Engineer: The target is Autophagy-related protein 8: MRSAFKNEHSFEKRKAEAERIRQKYPDRIPVICEKADRTDIPTIDKKKYLVPSDLTVGQFVYVIRKRIKLAPEKAIFIFVDEVLPATAALMSAIYEEHKDEDGFLYVSYSGENTFGQL

The starting minibinder is: PKEEFEKVIEILKEYYKRLENGEDVPISDAKKIFKKLNEKYKKKGGKAASLIRVVLRLLESVLEWDMSPKEKKEQFMDIIDIGIDWLKQLL

Predicted starting complex, target first:
Amino acid sequence: MRSAFKNEHSFEKRKAEAERIRQKYPDRIPVICEKADRTDIPTIDKKKYLVPSDLTVGQFVYVIRKRIKLAPEKAIFIFVDEVLPATAALMSAIYEEHKDEDGFLYVSYSGENTFGQL
Amino acid sequence: PKEEFEKVIEILKEYYKRLENGEDVPISDAKKIFKKLNEKYKKKGGKAASLIRVVLRLLESVLEWDMSPKEKKEQFMDIIDIGIDWLKQLL
């Protein structure tokens, strides 16, 4: 599914914003985090994140859990390019491998551990 | 180190409660705590050093750029809560 952020903003605007952020905060990763389609998990109210480069995927999941106030017994999973990254992987490594042409890293979250499956 | 982390956890819980009640708690107060912890633990390495450093970097940066003062306060409260949870892992 195409990102809502990409639908709302032109490529040129997205690229310019990512470039400004990377220049101002070279040790941070600009991330767009959006809910994967058709899941019962709460929808996040803010999608733009400026993530420390040494944050792990598992630590980023913790940030998203706090933001959506997910009950501790509920599972949450993060997807990048429809694949579940290792929780111990660094967000900076994910960024370098999976960053979009506009300079953002696009991440989806879901209550299910398989992308596109409900 | 257990006693030190417990004391910091109690301070962070007080900050969270004050923020919940509409009181002003400067982000710099929390940053000072984590700067001191980071200086103490950075050379020791390991899980404690890593978690403390990440909390400090979260406090030093805005997780969401382009935020109102209200949104910054909400992010600050989220980071405080994360700091509490992660320091508890070190007990």

How does it sit?

Analyst: None of these binders has been made or assayed; all structures and outcomes are predictions. Binder helix 3 runs past target Arg28, Pro52 and Asp54, and the following loop reaches target Leu50. Helix 4 lies against target Tyr62 and offers acidic side chains to target Lys66 and Arg67.

Engineer: What do R53M and E64K do? Binder Arg53 forms a salt bridge with target Asp54, and binder Glu64 rests against target Lys46.

Analyst: Predicted affinity is far lower. No reliable pose emerges, so contacts cannot explain the drop or single out either change.

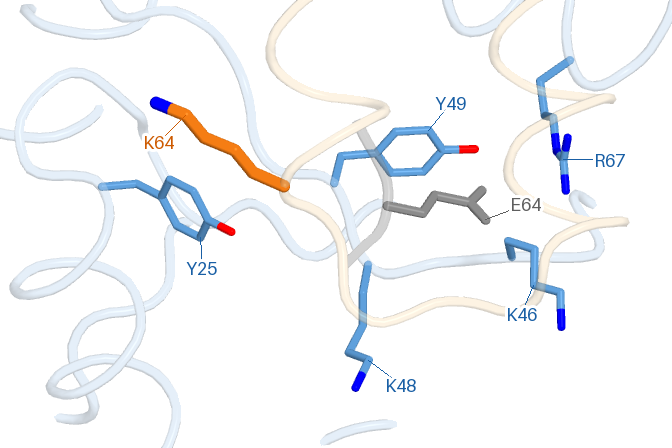
E64K, overlaid on the earlier pose near target Lys46 and Tyr49, with the old side chain gray, the new one orange and target residues blue. Dashes in these pictures mark polar contacts in a single prediction; some don't hold up in repeat predictions, and the text doesn't count them.

Engineer: And R53M with D85T? Binder Asp85 leans on and hydrogen-bonds to target Tyr62, and pairs with target Lys66.

Analyst: This variant is predicted to bind far worse, again without a trustworthy pose. Each change removes a charge that made a salt bridge, so either could contribute.

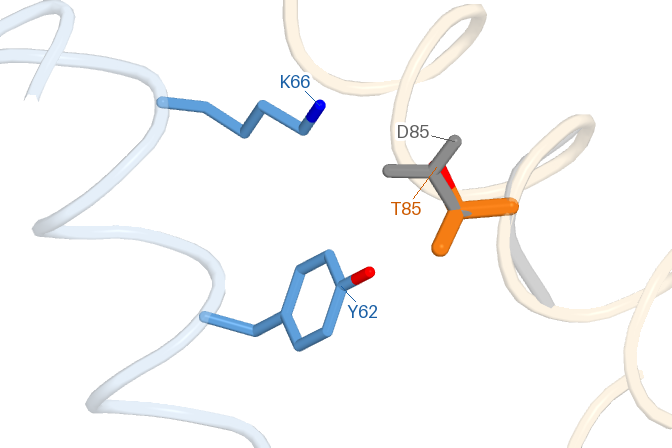
D85T, overlaid on the earlier pose beside target Tyr62 and Lys66.

Engineer: What about W65E? In the binder's loop, Trp65 hydrogen-bonds to target Glu17 and touches target Ile21, Lys48, Tyr49, Leu50 and Phe104.

Analyst: It is predicted to stabilize the complex and becomes the running best. The glutamate keeps contact with target Leu50 and forms a salt bridge with target Lys46. An acid may suit this lysine-bordered patch, despite covering less surface.

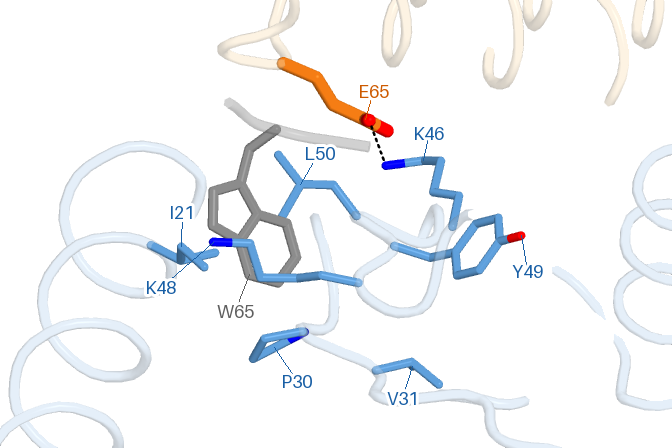
W65E among target Ile21, Lys46, Lys48 and Leu50.

Engineer: Building on that, how do Q75D and W86I fare in helix 4? Binder Gln75 touches target Lys46, and binder Trp86 covers target Gln59 and Tyr62.

Analyst: The pair underperforms in silico. The aspartate bridges to target Lys46 and Arg67, but the isoleucine finds no lasting contact, and binder Asp81 loses its bridge to target Lys66. Those losses probably outweigh the new pairing.

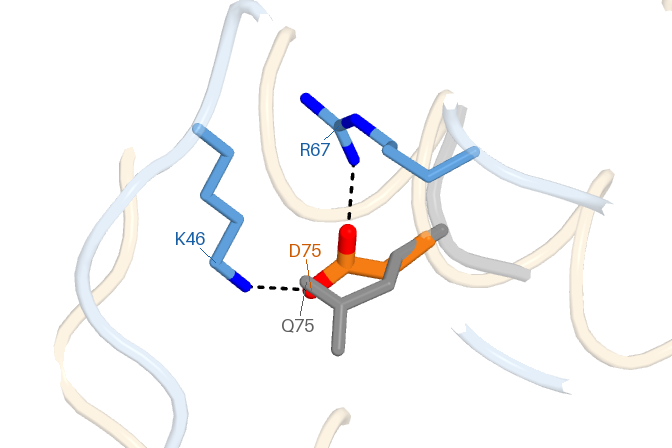
Q75D beside target Lys46 and Arg67.

Engineer: The next step combines R53N and S61A in helix 3. Binder Arg53 pairs with target Asp54, and binder Ser61 hydrogen-bonds to target Arg28.

Analyst: Predicted affinity is lower. The asparagine offers target Asp54 only a hydrogen bond, and the alanine just grazes target Arg28, which also loses a salt bridge with binder Glu60. Weaker polar anchoring is a plausible cause.

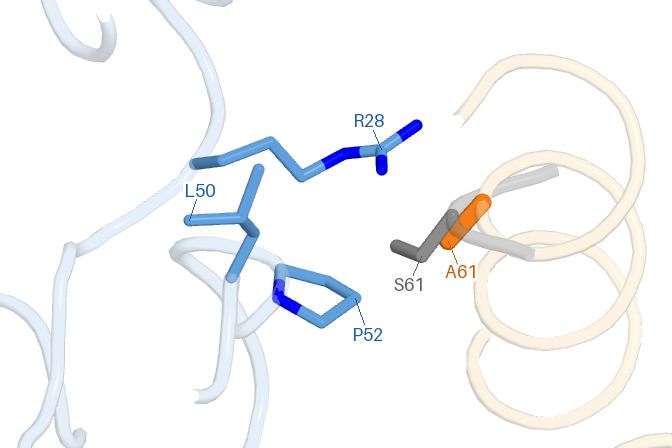
S61A near target Arg28, Leu50 and Pro52.

Engineer: What if R53Q and W86F replace the bridge to target Asp54 and the tryptophan on target Gln59 and Tyr62?

Analyst: Together they are predicted to destabilize the complex greatly. The glutamine has no stable partner, and the phenylalanine reaches only target Tyr62. The binder shifts, gaining a backbone hydrogen bond to target Leu50 but losing packing on target Pro52 and Leu55. Either original residue may help hold the pose.

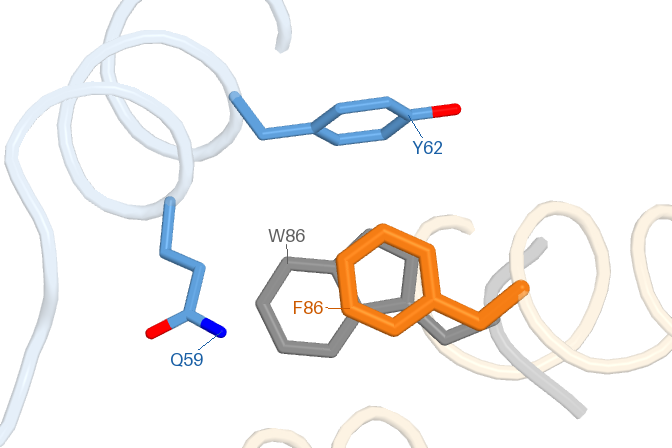
W86F beside target Gln59 and Tyr62.

Engineer: How about I27T with R53Y? Binder Ile27, in helix 2, has no regular target contact, while binder Arg53 has its bridge to target Asp54.

Analyst: That design is predicted to bind worse. The threonine stays off the interface, the tyrosine only brushes target Asp54, and binder Val54 loses its packing. Binder Asp85 also loses its bridge to target Lys66. The changes' effects cannot be separated.

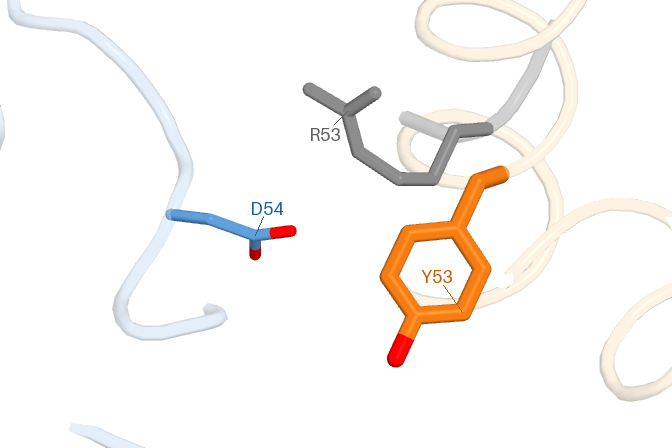
R53Y next to target Asp54.

Engineer: And V54L alone? Binder Val54, in helix 3, sits against target Leu55 and Gln59.

Analyst: It underperforms in silico. The leucine touches target Asp54 and Leu55, while farther along, binder Glu64 lets go of target Tyr25 and Arg28. Extra bulk may disturb how the helix sits.

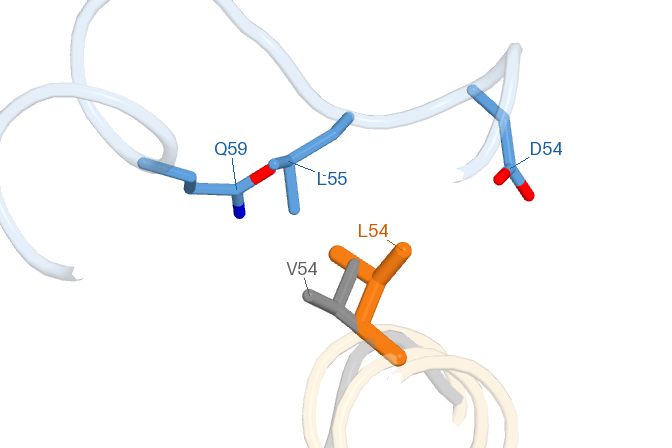
V54L among target Asp54, Leu55 and Gln59.

Engineer: What does V54H do at that same contact with target Leu55 and Gln59?

Analyst: Predicted affinity is again lower. The histidine keeps both contacts and adds hydrogen bonds to target Gln59 and the backbone of target Asp54. The contacts don't explain the result, though size may matter.

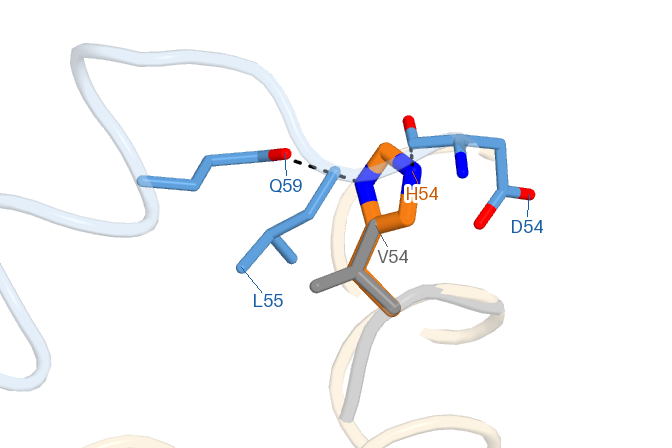
V54H among target Asp54, Leu55 and Gln59.

Engineer: Suppose R53Y comes with S61T, altering the salt bridge to target Asp54 and the hydrogen bond to target Arg28?

Analyst: This pair outperforms the running best in silico, and both changes carry forward. The tyrosine lies against target Asp54 and hydrogen-bonds to it. The threonine keeps serine's hydrogen bond and adds packing against target Arg28 and Leu50. Its extra methyl group plausibly helps, although this step doesn't isolate it.

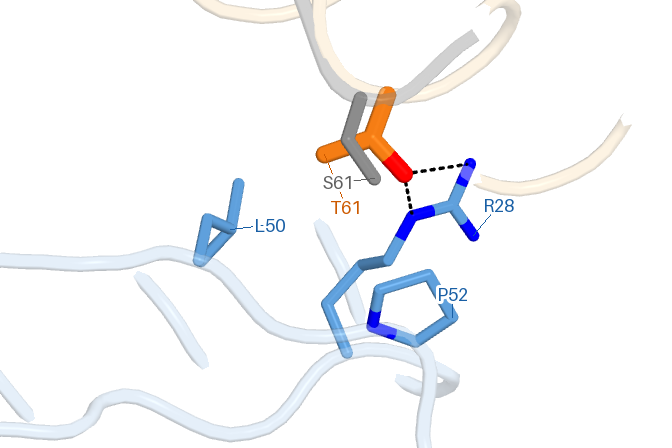
S61T near target Arg28, Leu50 and Pro52.

Engineer: What follows from T61S with E65Q? Binder Thr61 and Glu65 both touch target Leu50, and the threonine also holds target Arg28.

Analyst: They are predicted to destabilize the complex. The glutamine still touches target Leu50. The serine hydrogen-bonds to that residue's backbone and to target Arg28, but lacks threonine's packing, and binder Tyr53 loses its hydrogen bond. Those losses or the missing charge could be responsible.

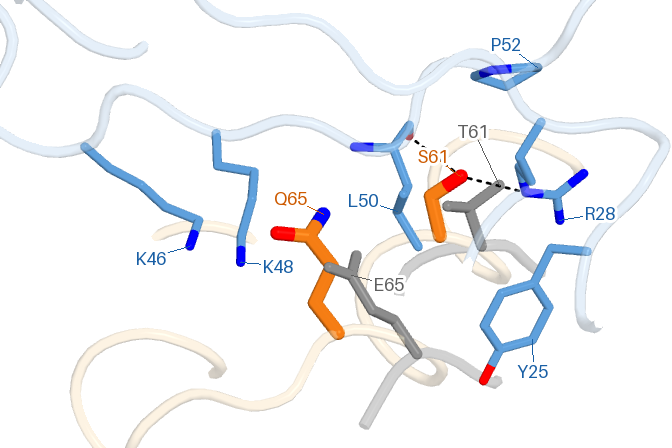
T61S and E65Q near target Arg28, Lys46 and Leu50.

Engineer: And E64M? Binder Glu64 now pairs with target Arg28, and its backbone hydrogen-bonds to target Tyr25.

Analyst: Predicted affinity is essentially unchanged, so the running best stays. The methionine keeps the backbone bond and settles against target Tyr25, perhaps offsetting the lost salt bridge.

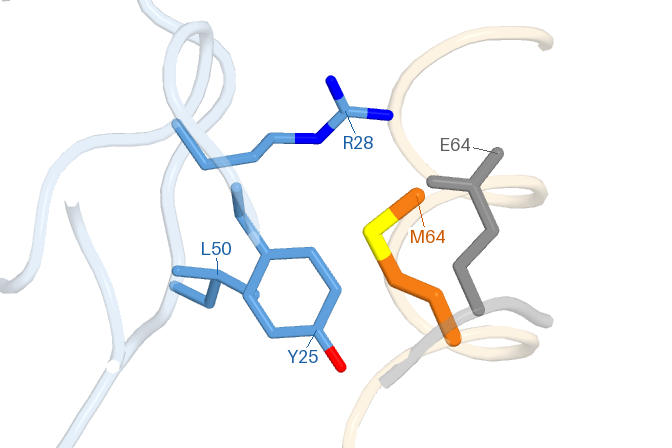
E64M near target Tyr25, Arg28 and Leu50.

Engineer: How does T61S do with W86Y? The old side chains contact target Arg28 and Leu50, and target Gln59 and Tyr62, respectively.

Analyst: The variant is predicted to bind far worse. Its pose is too uncertain to read contacts from, though trimming packing groups on both helices may be costly.

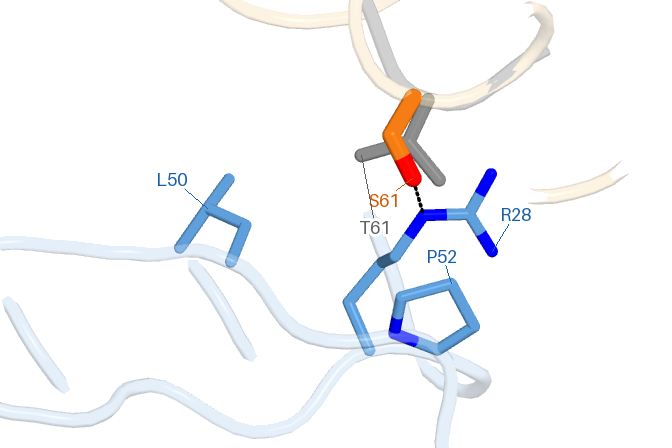
T61S, overlaid on the earlier pose near target Arg28, Leu50 and Pro52.

Engineer: What about V54A with Q75D? Binder Val54 meets target Leu55 and Gln59, and binder Gln75 meets target Lys46.

Analyst: Predicted affinity is higher, making this the running best. The alanine touches target Gln59, which gains a hydrogen bond from binder Ser50. The aspartate bridges to target Lys46 and Arg67, while binder Glu71 loses its bridge to that lysine. A smaller residue may let helix 3 settle, and an acid suits the basic patch, but neither earns sole credit.

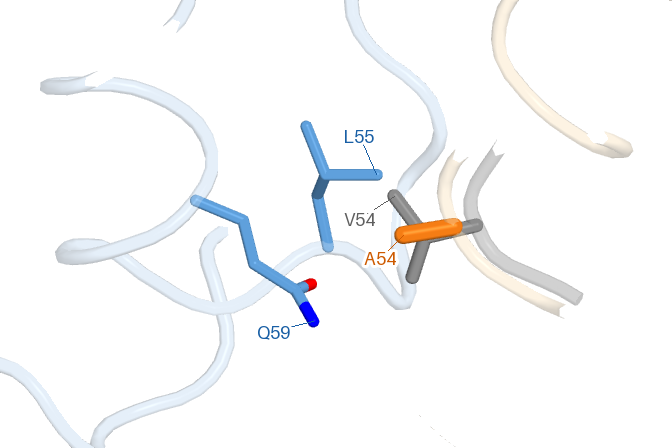
V54A beside target Leu55 and Gln59.

Engineer: And T61S with D75N? Binder Thr61 rests on target Arg28 and Leu50, and binder Asp75 makes those new bridges.

Analyst: The combination underperforms in silico. The serine merely touches target Arg28, and the neutral asparagine has no persistent contact. Lost charge pairing and reduced packing are both plausible causes.

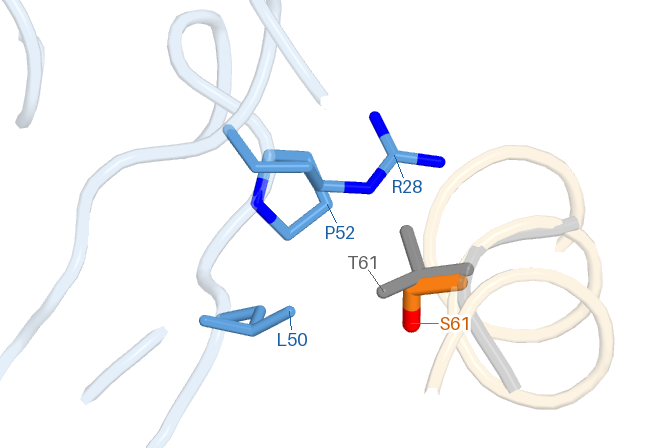
T61S near target Arg28, Leu50 and Pro52.

Engineer: What do R57N and D66W do? Binder Arg57 bridges to target Asp27 and Asp54 and lies on target Pro52. In the loop, binder Asp66 hydrogen-bonds through its backbone to target Tyr25.

Analyst: They are predicted to destabilize the complex severely. The asparagine retains only target Pro52, the tryptophan hardly reaches target Tyr25, and binder Ser50 loses its hydrogen bond. Losing arginine's reach and charge probably matters, though the bulky loop residue may contribute.

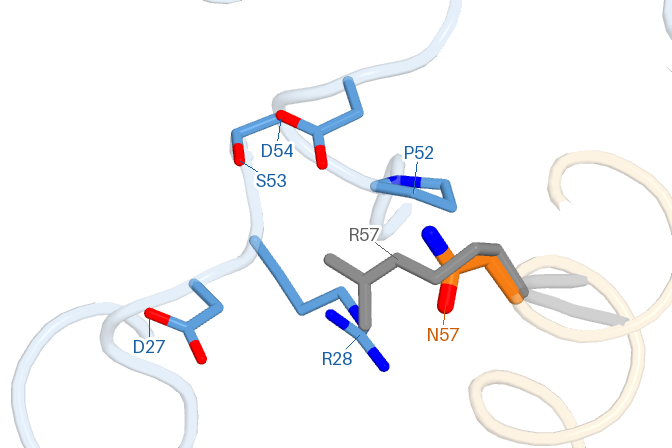
R57N among target Asp27, Arg28, Pro52 and Asp54.

Engineer: Which design ranks highest overall?

Analyst: The one carrying R53Y, V54A, S61T, W65E and Q75D, which is predicted to bind far better than the start: PKEEFEKVIEILKEYYKRLENGEDVPISDAKKIFKKLNEKYKKKGGKAASLIYAVLRLLETVLEEDMSPKEKKEDFMDIIDIGIDWLKQLL

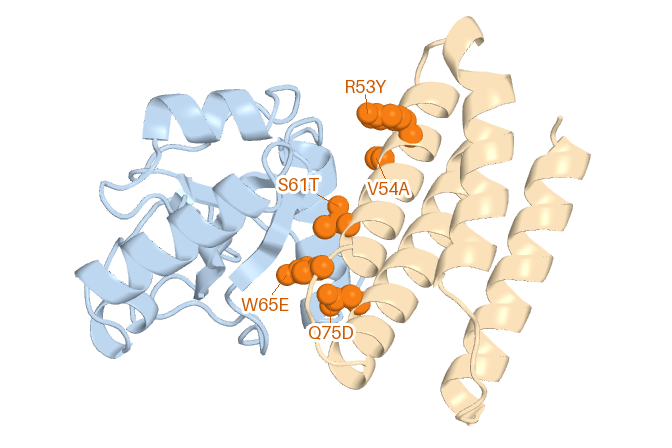
The final complex, with the target pale blue, the binder pale orange and side chains that differ from the start as orange spheres.

Engineer: So what does this target want from a binder?

Analyst: On binder helix 3, the predictions favor Arg57 between target Asp27 and Asp54, Thr61 bonding and packing at target Arg28, Tyr53 against target Asp54, and a small residue at 54. Binder Leu58 supplies hydrophobic contact with target Pro52, Leu55 and Val63. At loop position 65, glutamate is favored over tryptophan.

On helix 4, they favor binder Ile82 and Trp86 around target Tyr62, with acids at 74, 75, 78, 81 and 85 facing target Lys46, Lys66 and Arg67.

They disfavor enlarging binder position 54. On the less direct evidence of paired changes, they also disfavor replacing binder Trp86, trimming Thr61, or removing the charge at 57, 75 or 85.